A protein face made largely of strands poses a mixed chemical problem: a partner must satisfy exposed backbone groups and charged side chains while covering the hydrophobic patches between them. Here the face belongs to the pyrimidine/purine nucleoside phosphorylase of Clostridioides difficile, and the partner is an antibody Fv. All structures and binding changes are predictions, not measurements.

Target: MSEFKNVTAVKKANVYFDGKVSSRVIILPNGERKTLGLMLPGEYTFSTREEEIMEMLAGSMDVKLPGSNEFVTYKEGQKFNVPSDSSFDLKVNEVVDYCCSYIAD

Starting antibody: VH: QVQLVQSGAEVKKPGSSVKVSCKASGYTFIDYDIHWVRQAPGQGLEWMGEIRHLVRKTDYNQRFKGRVTITADESTSTAYMELSSLRSEDTAVYYCARGGPPVGYAFDIWGQGTLVTVSS VL: DIVMTQTPLSLSVTPGQPASISCRSSQSLLNKNGYTFLHWYLQKPGQSPQLLIYEVSKRFSGVPDRFSGSGSGTDFTLKISRVEAEDVGVYYCMQLRPGSATFGQGTKLEIK

In silico complex, binder last:
């Protein structure tokens, strides 16, 4: 099931890189927060403070994770973790739809 | 367009408390962390603590733990810092700043600062 | 607690000449995942601090390319290839980790 029920959606999204990446917060009934968004084709770098789980909802992109010297392609239905206190590089090949979860501690 | 606007200057007595506000505009408040930094006259910058909205955590510089409380009202996009048991040494300019993913969580936007003067 | 030590604390530079500011940490800033969140700020007279360099060497948007950062481990440097009058102010390095941030004591840059 690819839906969240009974969530609070924050109306204003954050927009990064001149409109090429968007991030919209949703708040689940248990108080957990996730971000949903889109990435247009391009190259991006994001840093983390929390461990993050990136879930590919549509499209594909190449990702260079911490500790790797190589980009790995992720497509719809795949997930990857980014460690806390780190960074990851993206080569977005087509419009990507994503969900990001945040793991405290 | 993106800005943090802080409440006005305050004059306080020793032993009292102060609560400084920091209102964000031009971006989605809860996607960025908020930090509080102070600067005593003629001195350097001193980090006081942070609130990380996405995981609902606050953390404080050990030197201030017990006297500093950082909160936020997400409905008004406003962060607060309350410092209790004020001493003359707490006379400083207090800044809020944001940090987020595209710039290594560095503080890319700062408030204008709030002078808090503690005098008897 | 990580202590950040800047040298020099004061620097007087002829316009057009280079400047170099050192920042040293009491322990390695290379974290367990291989990243270093070491940032540089400038506070111009009468202003709030502004971001110059993030993650050791990455230049923030709008910052002139005469500013560069380098270093690793415990030893970091901010360089200005040709100092201009607008570069006057106090420069701070900062380390950032979850639940922790520490500024250096600052380096005042003056034009002579």
């Amino acid at each position: 099931m690819s839906e969240f029920k009974n969530v609070t959606a924050v109306k204003k999204a954050n927009v990064y890189f001149d409109g090429k990446v968007s991030s919209r917060v949703i708040i689940l009934p248990n108080g957990e927060r996730k971000t949903l968004g889109l990435m247009l084709p391009g190259e991006y770098t994001f840093s983390t403070r929390e461990e993050e789980i990136m879930e590919m909802l549509a499209g594909s992109m190449d990702v260079k994770l911490p500790g790797s010297n190589e980009f790995v392609t992720y497509k719809e239905g795949q997930k990857f973790n980014v460690p806390s206190d780190s960074s990851f590089d993206l080569k977005v090949n087509e419009v990507v739809d994503y969900c990001c979860s945040y793991i405290a501690d | 367009q993106v800005q943090l606007v802080q409440s006005g200057a305050e004059v306080k007595k020793p032993g009292s408390s102060v609560k400084v506000s920091c209102k964000a505009s031009g971006y989605t408040f809860i996607d960025y962390d908020i930090h509080w930094v102070r600067q005593a006259p003629g001195q350097g910058l001193e980090w006081m603590g942070e609130i990380r909205h996405l995981v609902r955590k606050t953390d404080y510089n050990q030197r201030f733990k017990g006297r500093v409380t950082i909160t936020a009202d997400e409905s008004t996009s406003t962060a607060y810092m309350e410092l209790s048991s004020l001493r003359s040494e707490d006379t400083a300019v207090y800044y809020c700043a944001r940090g987020g993913p595209p710039v290594g969580y560095a503080f890319d936007i700062w408030g204008q600062g709030t002078l808090v003067t503690v005098s008897s | 607690d990580i202590v950040m030590t800047q040298t020099p604390l004061s620097l007087s530079v002829t316009p057009g000449q280079p400047a170099s500011i050192s920042c040293r940490s009491s322990q390695s800033l290379l974290n367990k995942n291989g990243y270093t969140f070491l940032h540089w700020y400038l506070q111009k007279p009468g202003q709030s601090p502004q971001l110059l360099i993030y993650e050791v060497s990455k230049r923030f948007s709008g910052v002139p390319d005469r500013f560069s950062g380098s270093g690793s481990g415990t030893d970091f440097t901010l360089k200005i290839s040709r100092v201009e009058a607008e570069d006057v102010g106090v420069y701070y390095c900062m380390q950032l980790r979850p639940g922790s941030a520490t500024f250096g004591q600052g380096t005042k840059l003056e034009i002579k």

Numbering is sequential along each chain. Antibody residues carry the prefix VH or VL; unprefixed residues belong to the target.

The first candidate is VH R52Y+P101Q+Y105N. Initially, VH Arg52 forms a salt bridge with Glu50, VH Pro101 rests on Phe46, and VH Tyr105 lies across Ser47, Thr48 and Arg49. Computed binding goes down sharply from the start. VH Tyr52 packs without pairing charges, VH Gln101 leaves Phe46 for Ser47 and Glu52, and VH Asn105 reaches only Arg49. Lost packing and the broken bridge may both contribute.

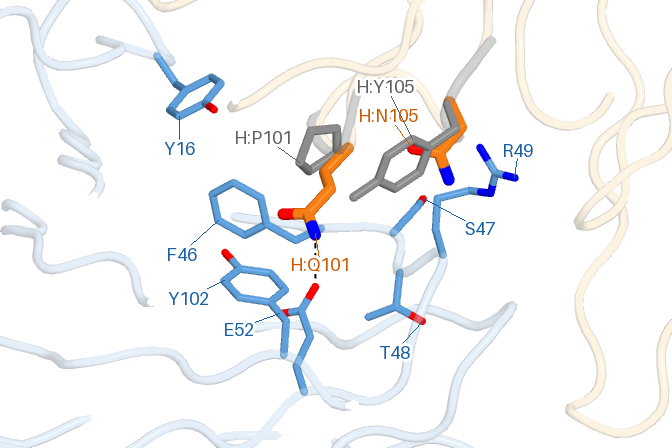
VH P101Q+Y105N near Phe46, Ser47, Arg49 and Glu52, with old side chains gray, new ones orange and target residues blue. Each close-up shows one of several predicted models, with close polar atoms joined by dashes; the discussion ignores those that don't recur across predictions.

VH D31I+Y105P replaces that same tyrosine and an aspartate hydrogen-bonded to Asn14. Computed binding goes up, making this the current lead. VH Ile31 lies against Asn14, VH Pro105 touches only Arg49, and VH Arg52 gains a salt bridge to Asp105. Isoleucine may be cheaper to bury than aspartate, though neither substitution is tested alone.

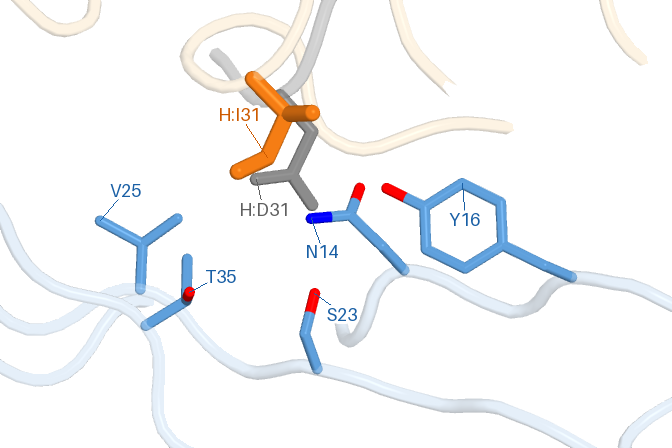
VH D31I beside Asn14, Tyr16, Ser23 and Val25.

In VL N33L+F37H, the outgoing asparagine bonds to the Ser84 backbone and the phenylalanine covers Asp85 and Ser86. Against the current lead, computed binding slips slightly. VL Leu33 meets Pro66 and Pro83, while VL His37 bonds to the Asp85 backbone but leaves Ser86. The exchanges appear nearly to cancel.

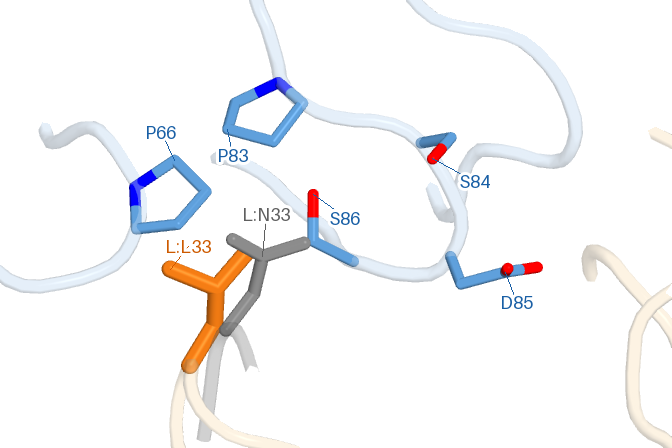
VL N33L with Pro66, Pro83 and Ser84.

VH T28Y+P102M removes a threonine hydrogen-bonded along Lys12, Ala13 and Asn14, and a proline touching Phe17 and Phe46. Computed binding goes down. VH Tyr28 shifts to Val10 and Val25, and VH Met102 contacts Tyr16 and Phe17 but not Phe46. The larger side chains may fit the original niches poorly.

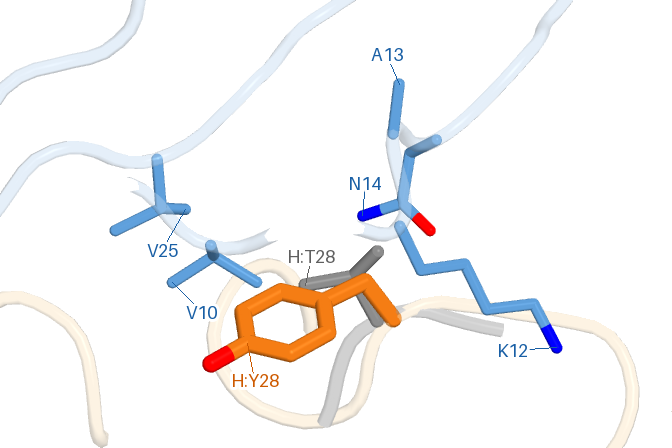
VH T28Y among Val10, Lys12, Asn14 and Val25.

VH I31Y+R56S with VL N31R alters three contacts: VH Ile31 on Asn14, VH Arg56 on Gly31 and Arg33, and VL Asn31 on the Asp85 backbone. The drop in computed binding is large. The modelled pose is too uncertain for its contacts to explain why.

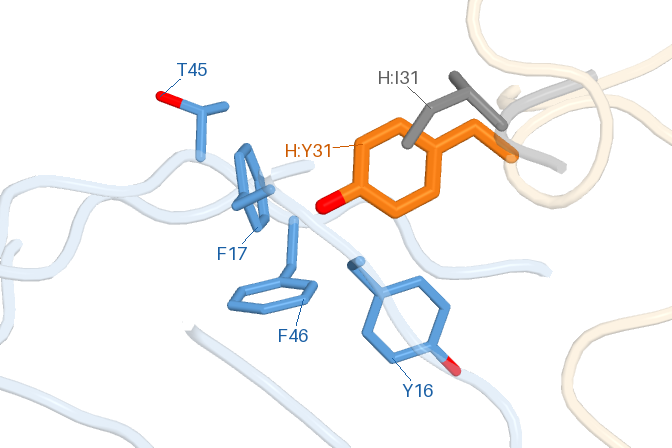
VH I31Y, with the old binder laid onto the new pose, near Tyr16, Phe17, Thr45 and Phe46.

VH I31W+P101I replaces the isoleucine on Asn14 and a proline lying against Tyr16 and Phe46. Computed binding holds about level, and the current lead stays. VH Trp31 extends to Thr35 and Tyr102, while VH Ile101 moves to Arg49. Wider coverage at one site may offset lost aromatic contacts at the other.

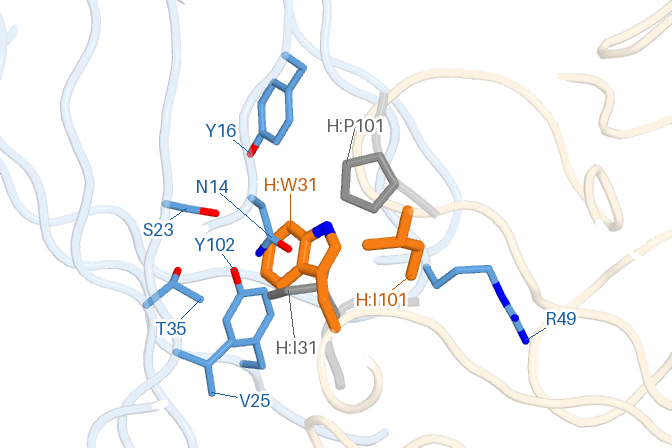
VH I31W+P101I with Asn14, Thr35, Arg49 and Tyr102.

VH I31S+R52K with VL N33Y changes the same isoleucine, the arginine bridging Glu50 and Asp105, and the asparagine bonded to Ser84. There is little change in computed binding. VH Ser31 hydrogen-bonds to Asn14, VH Lys52 keeps the Glu50 bridge, and VL Tyr33 covers Pro66, Pro83 and Ser86. Each seems a workable stand-in, but none is retained.

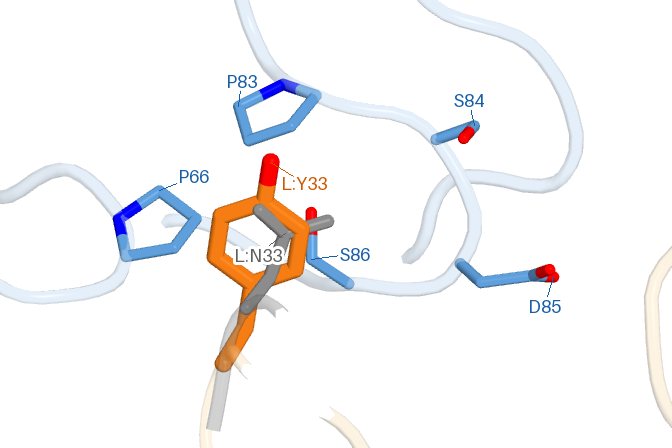
VL N33Y beside Pro66, Pro83 and Ser86.

VH T28V+P105Y exchanges the threonine bonded along Lys12 to Asn14 and the proline on Arg49. Computed binding goes up, and this candidate becomes the current lead. VH Val28 packs along the same stretch, and the restored VH Tyr105 again spans Ser47 to Arg49. Valine resembles threonine in shape, so fit may matter more there than the hydroxyl, although the tyrosine could account for the gain.

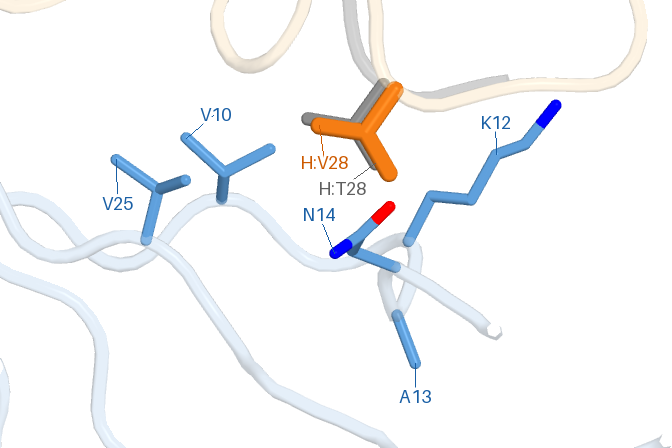
VH T28V alongside Lys12, Ala13 and Asn14.

VH Y32V+E50Q+P101S replaces a tyrosine grazing Asn14 and Tyr16, a glutamate paired with Arg49, and a proline whose backbone bonds to Ser47. The result is lower computed binding. VH Val32 finds no stable partner, VH Gln50 offers Arg49 a neutral hydrogen bond, and VH Ser101 bonds to the Ser47 backbone. Weaker charge pairing and a looser loop are plausible causes.

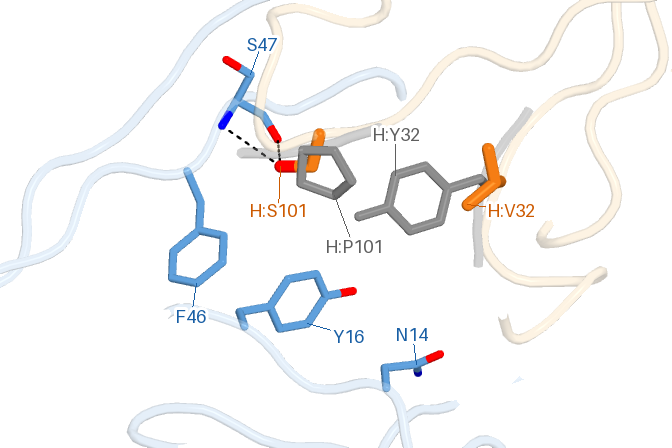
VH Y32V+P101S with Asn14, Tyr16, Phe46 and Ser47.

In VH I31H+R56H+P102S, the outgoing isoleucine touches Asn14 and Val25, the arginine Gly31 and Arg33, and the proline Tyr16. Computed binding scarcely moves. VH His31 adds Ser23 and Thr35, VH His56 eases the like-charge pairing with Arg33, and VH Ser102 adds Phe17. These contacts do not explain the lack of a gain, and the current lead stands.

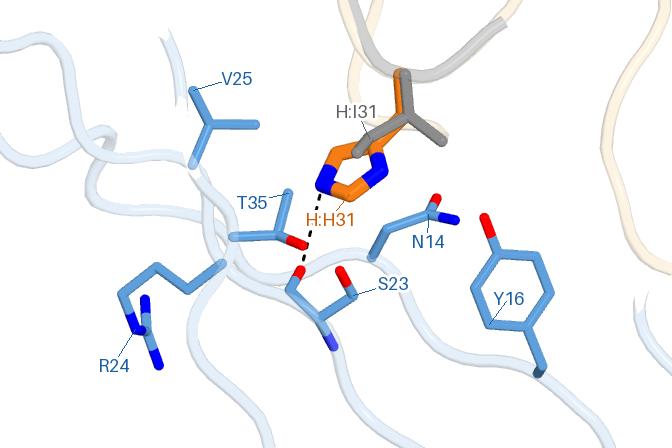
VH I31H among Asn14, Ser23, Val25 and Thr35.

VH I31Q with VL F37H revisits that isoleucine and the phenylalanine over Ser47, Asp85 and Ser86. With computed binding about equal, neither is kept. VH Gln31 hydrogen-bonds to Asn14 and Ser23, and VL His37 to Asp85. The new bonds may only repay the cost of stripping water from polar groups.

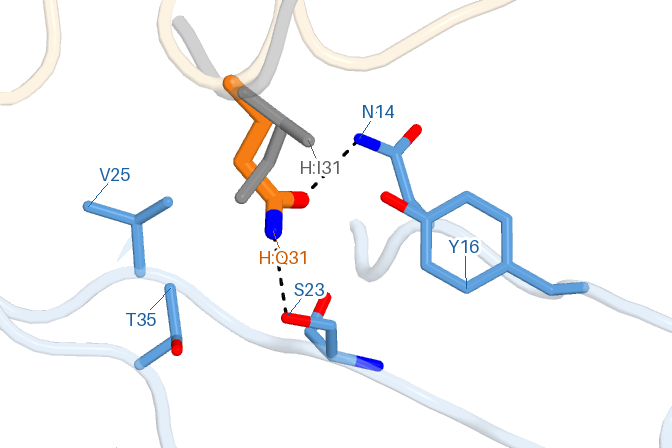
VH I31Q near Asn14, Ser23, Val25 and Thr35.

VH D33Q+R52K with VL N33Q alters the salt-bridge partners of Arg49 and Glu50 and the asparagine bonded to Ser84. Computed binding is essentially unchanged, so the current lead remains. VH Gln33 hydrogen-bonds to Arg49, VH Lys52 holds Glu50, and VL Gln33 keeps its packing but loses the bond. Perhaps VH Glu50 supplies enough countercharge for Arg49.

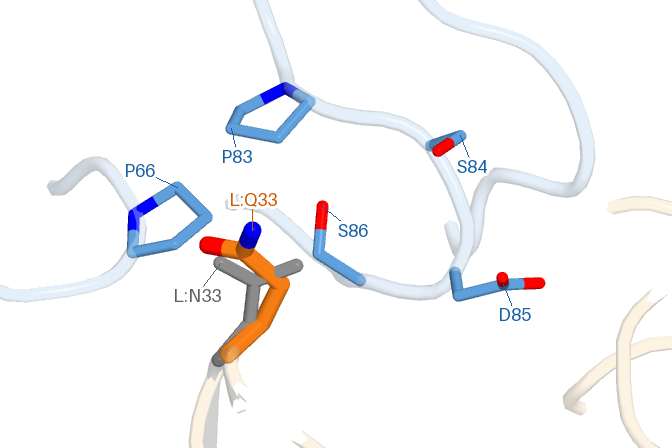
VL N33Q with Pro83, Ser84 and Ser86.

VH I31E+P102T with VL Y35N replaces the isoleucine on Asn14 and Val25, the proline on Tyr16, and a tyrosine touching Pro66, Ser86 and Ser87. Computed binding goes up, and all three enter the current lead. VH Glu31 hydrogen-bonds to Asn14, Tyr16 and Ser23, VH Thr102 nestles against Tyr16, Phe17 and Phe46, and VL Asn35 preserves a bond to the Ser87 backbone. The polar network and fuller aromatic contact may both help.

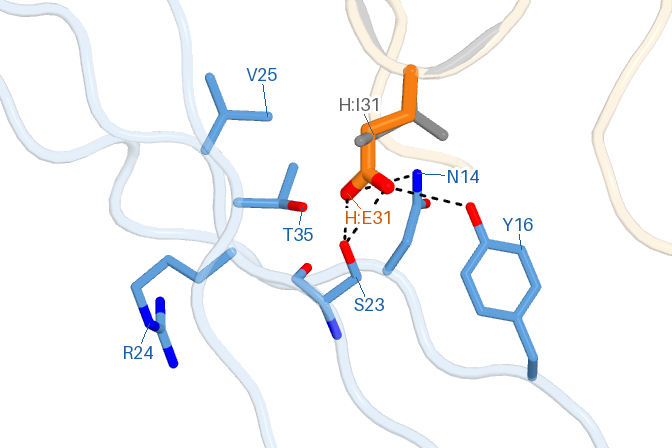
VH I31E among Asn14, Tyr16, Ser23 and Val25.

VH V28T+T102P with VL N35Y restores starting residues in place of the valine along Lys12 to Asn14, the threonine in the aromatic cluster, and the asparagine on Ser86 and Ser87. Computed binding falls steeply. VH Thr28 trades packing for hydrogen bonds, VH Pro102 touches only Tyr16, and VL Tyr35 regains Pro66. Since VH Glu31 remains, it appears insufficient to sustain the gains alone.

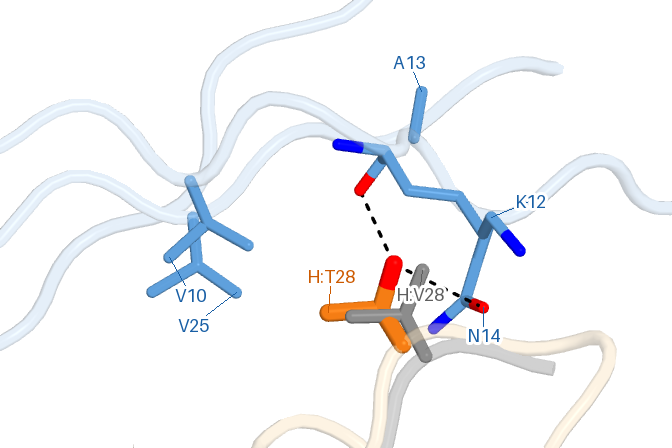
VH V28T beside Lys12, Ala13 and Asn14.

VH E31V with VL P98K removes the glutamate bonded to Asn14, Tyr16 and Ser23 and a proline resting on Asp85. The pair leaves computed binding about level and is not kept. VH Val31 touches only Asn14, while VL Lys98 forms salt bridges with Glu50 and Asp105. Either these compensate, or the glutamate's network is worth less than it looks.

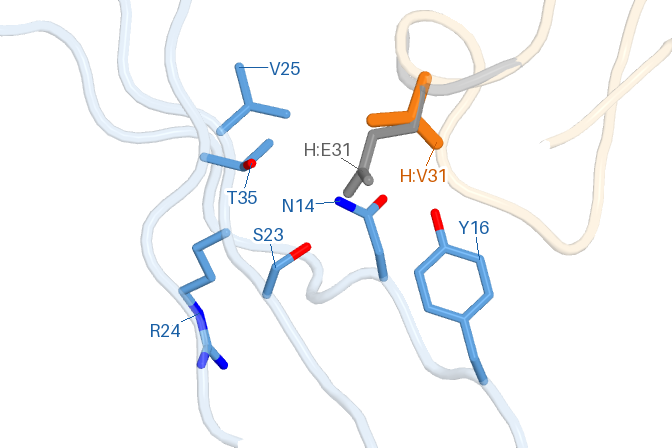
VH E31V with Asn14, Tyr16 and Ser23.

VH V28Q+V55K+T102V changes the valine along Lys12 to Asn14, another on Glu50, Tyr102 and Ala104, and the threonine among the aromatics. Computed binding holds steady, as does the current lead. VH Gln28 lies on Val10, Lys12 and Asn14, VH Lys55 adds a bond to the Tyr102 backbone, and VH Val102 keeps the aromatic contacts. Shape may therefore matter more than a hydroxyl at VH 102.

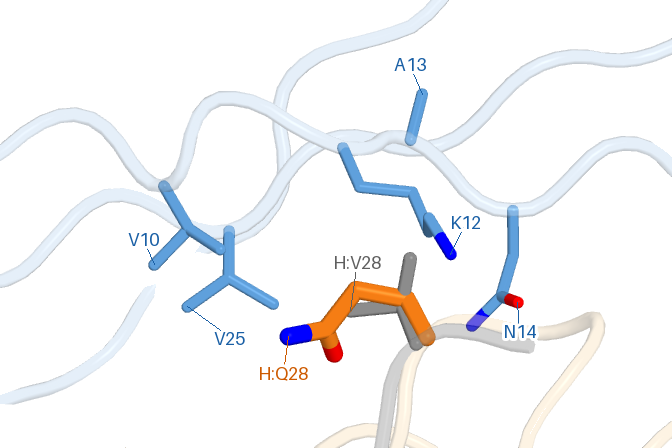
VH V28Q near Val10, Lys12 and Asn14.

The best design carries VH T28V+D31E+P102T and VL Y35N. Its interface is confidently modelled, and its computed binding is far above that of the start.

Final antibody: VH: QVQLVQSGAEVKKPGSSVKVSCKASGYVFIEYDIHWVRQAPGQGLEWMGEIRHLVRKTDYNQRFKGRVTITADESTSTAYMELSSLRSEDTAVYYCARGGPTVGYAFDIWGQGTLVTVSS VL: DIVMTQTPLSLSVTPGQPASISCRSSQSLLNKNGNTFLHWYLQKPGQSPQLLIYEVSKRFSGVPDRFSGSGSGTDFTLKISRVEAEDVGVYYCMQLRPGSATFGQGTKLEIK

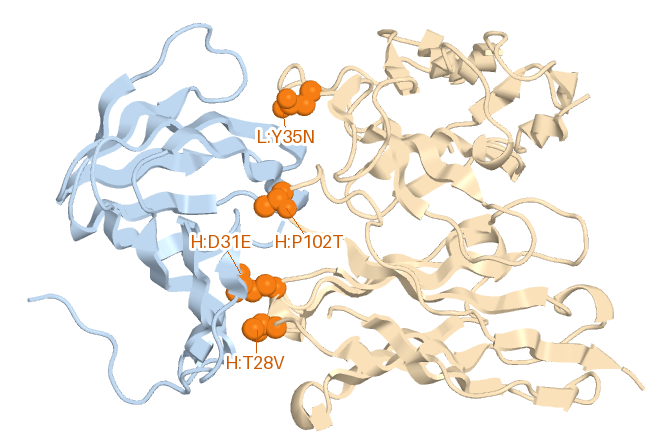
The whole final complex, with the target pale blue, the antibody pale orange and side chains that differ from the start as orange spheres.

The predictions favor compact, branched side chains at two sites: VH 28 along Lys12 to Asn14, and VH 102 against Tyr16, Phe17 and Phe46. They also favor keeping VH Pro101 and VH Tyr105 along the Phe46 to Arg49 strand, acidic partners for Arg49, and arginine or lysine at VH 52 for Glu50. VH 31 accepts varied chemistry, with glutamate reaching Asn14, Tyr16 and Ser23. Asparagines at VL 31, 33 and 35 suit the backbone from Ser84 to Ser87, though VL 33 tolerates alternatives.

Because substitutions come in groups, the cautions are provisional. Computed binding goes down in combinations that put tyrosine at VH 28 and methionine at VH 102, remove the charge at VH 50 or VH 52 while making VH 101 polar, or return VH 28, VH 102 and VL 35 together to their starting residues. The predictions also disfavor combining VH I31Y+R56S with VL N31R.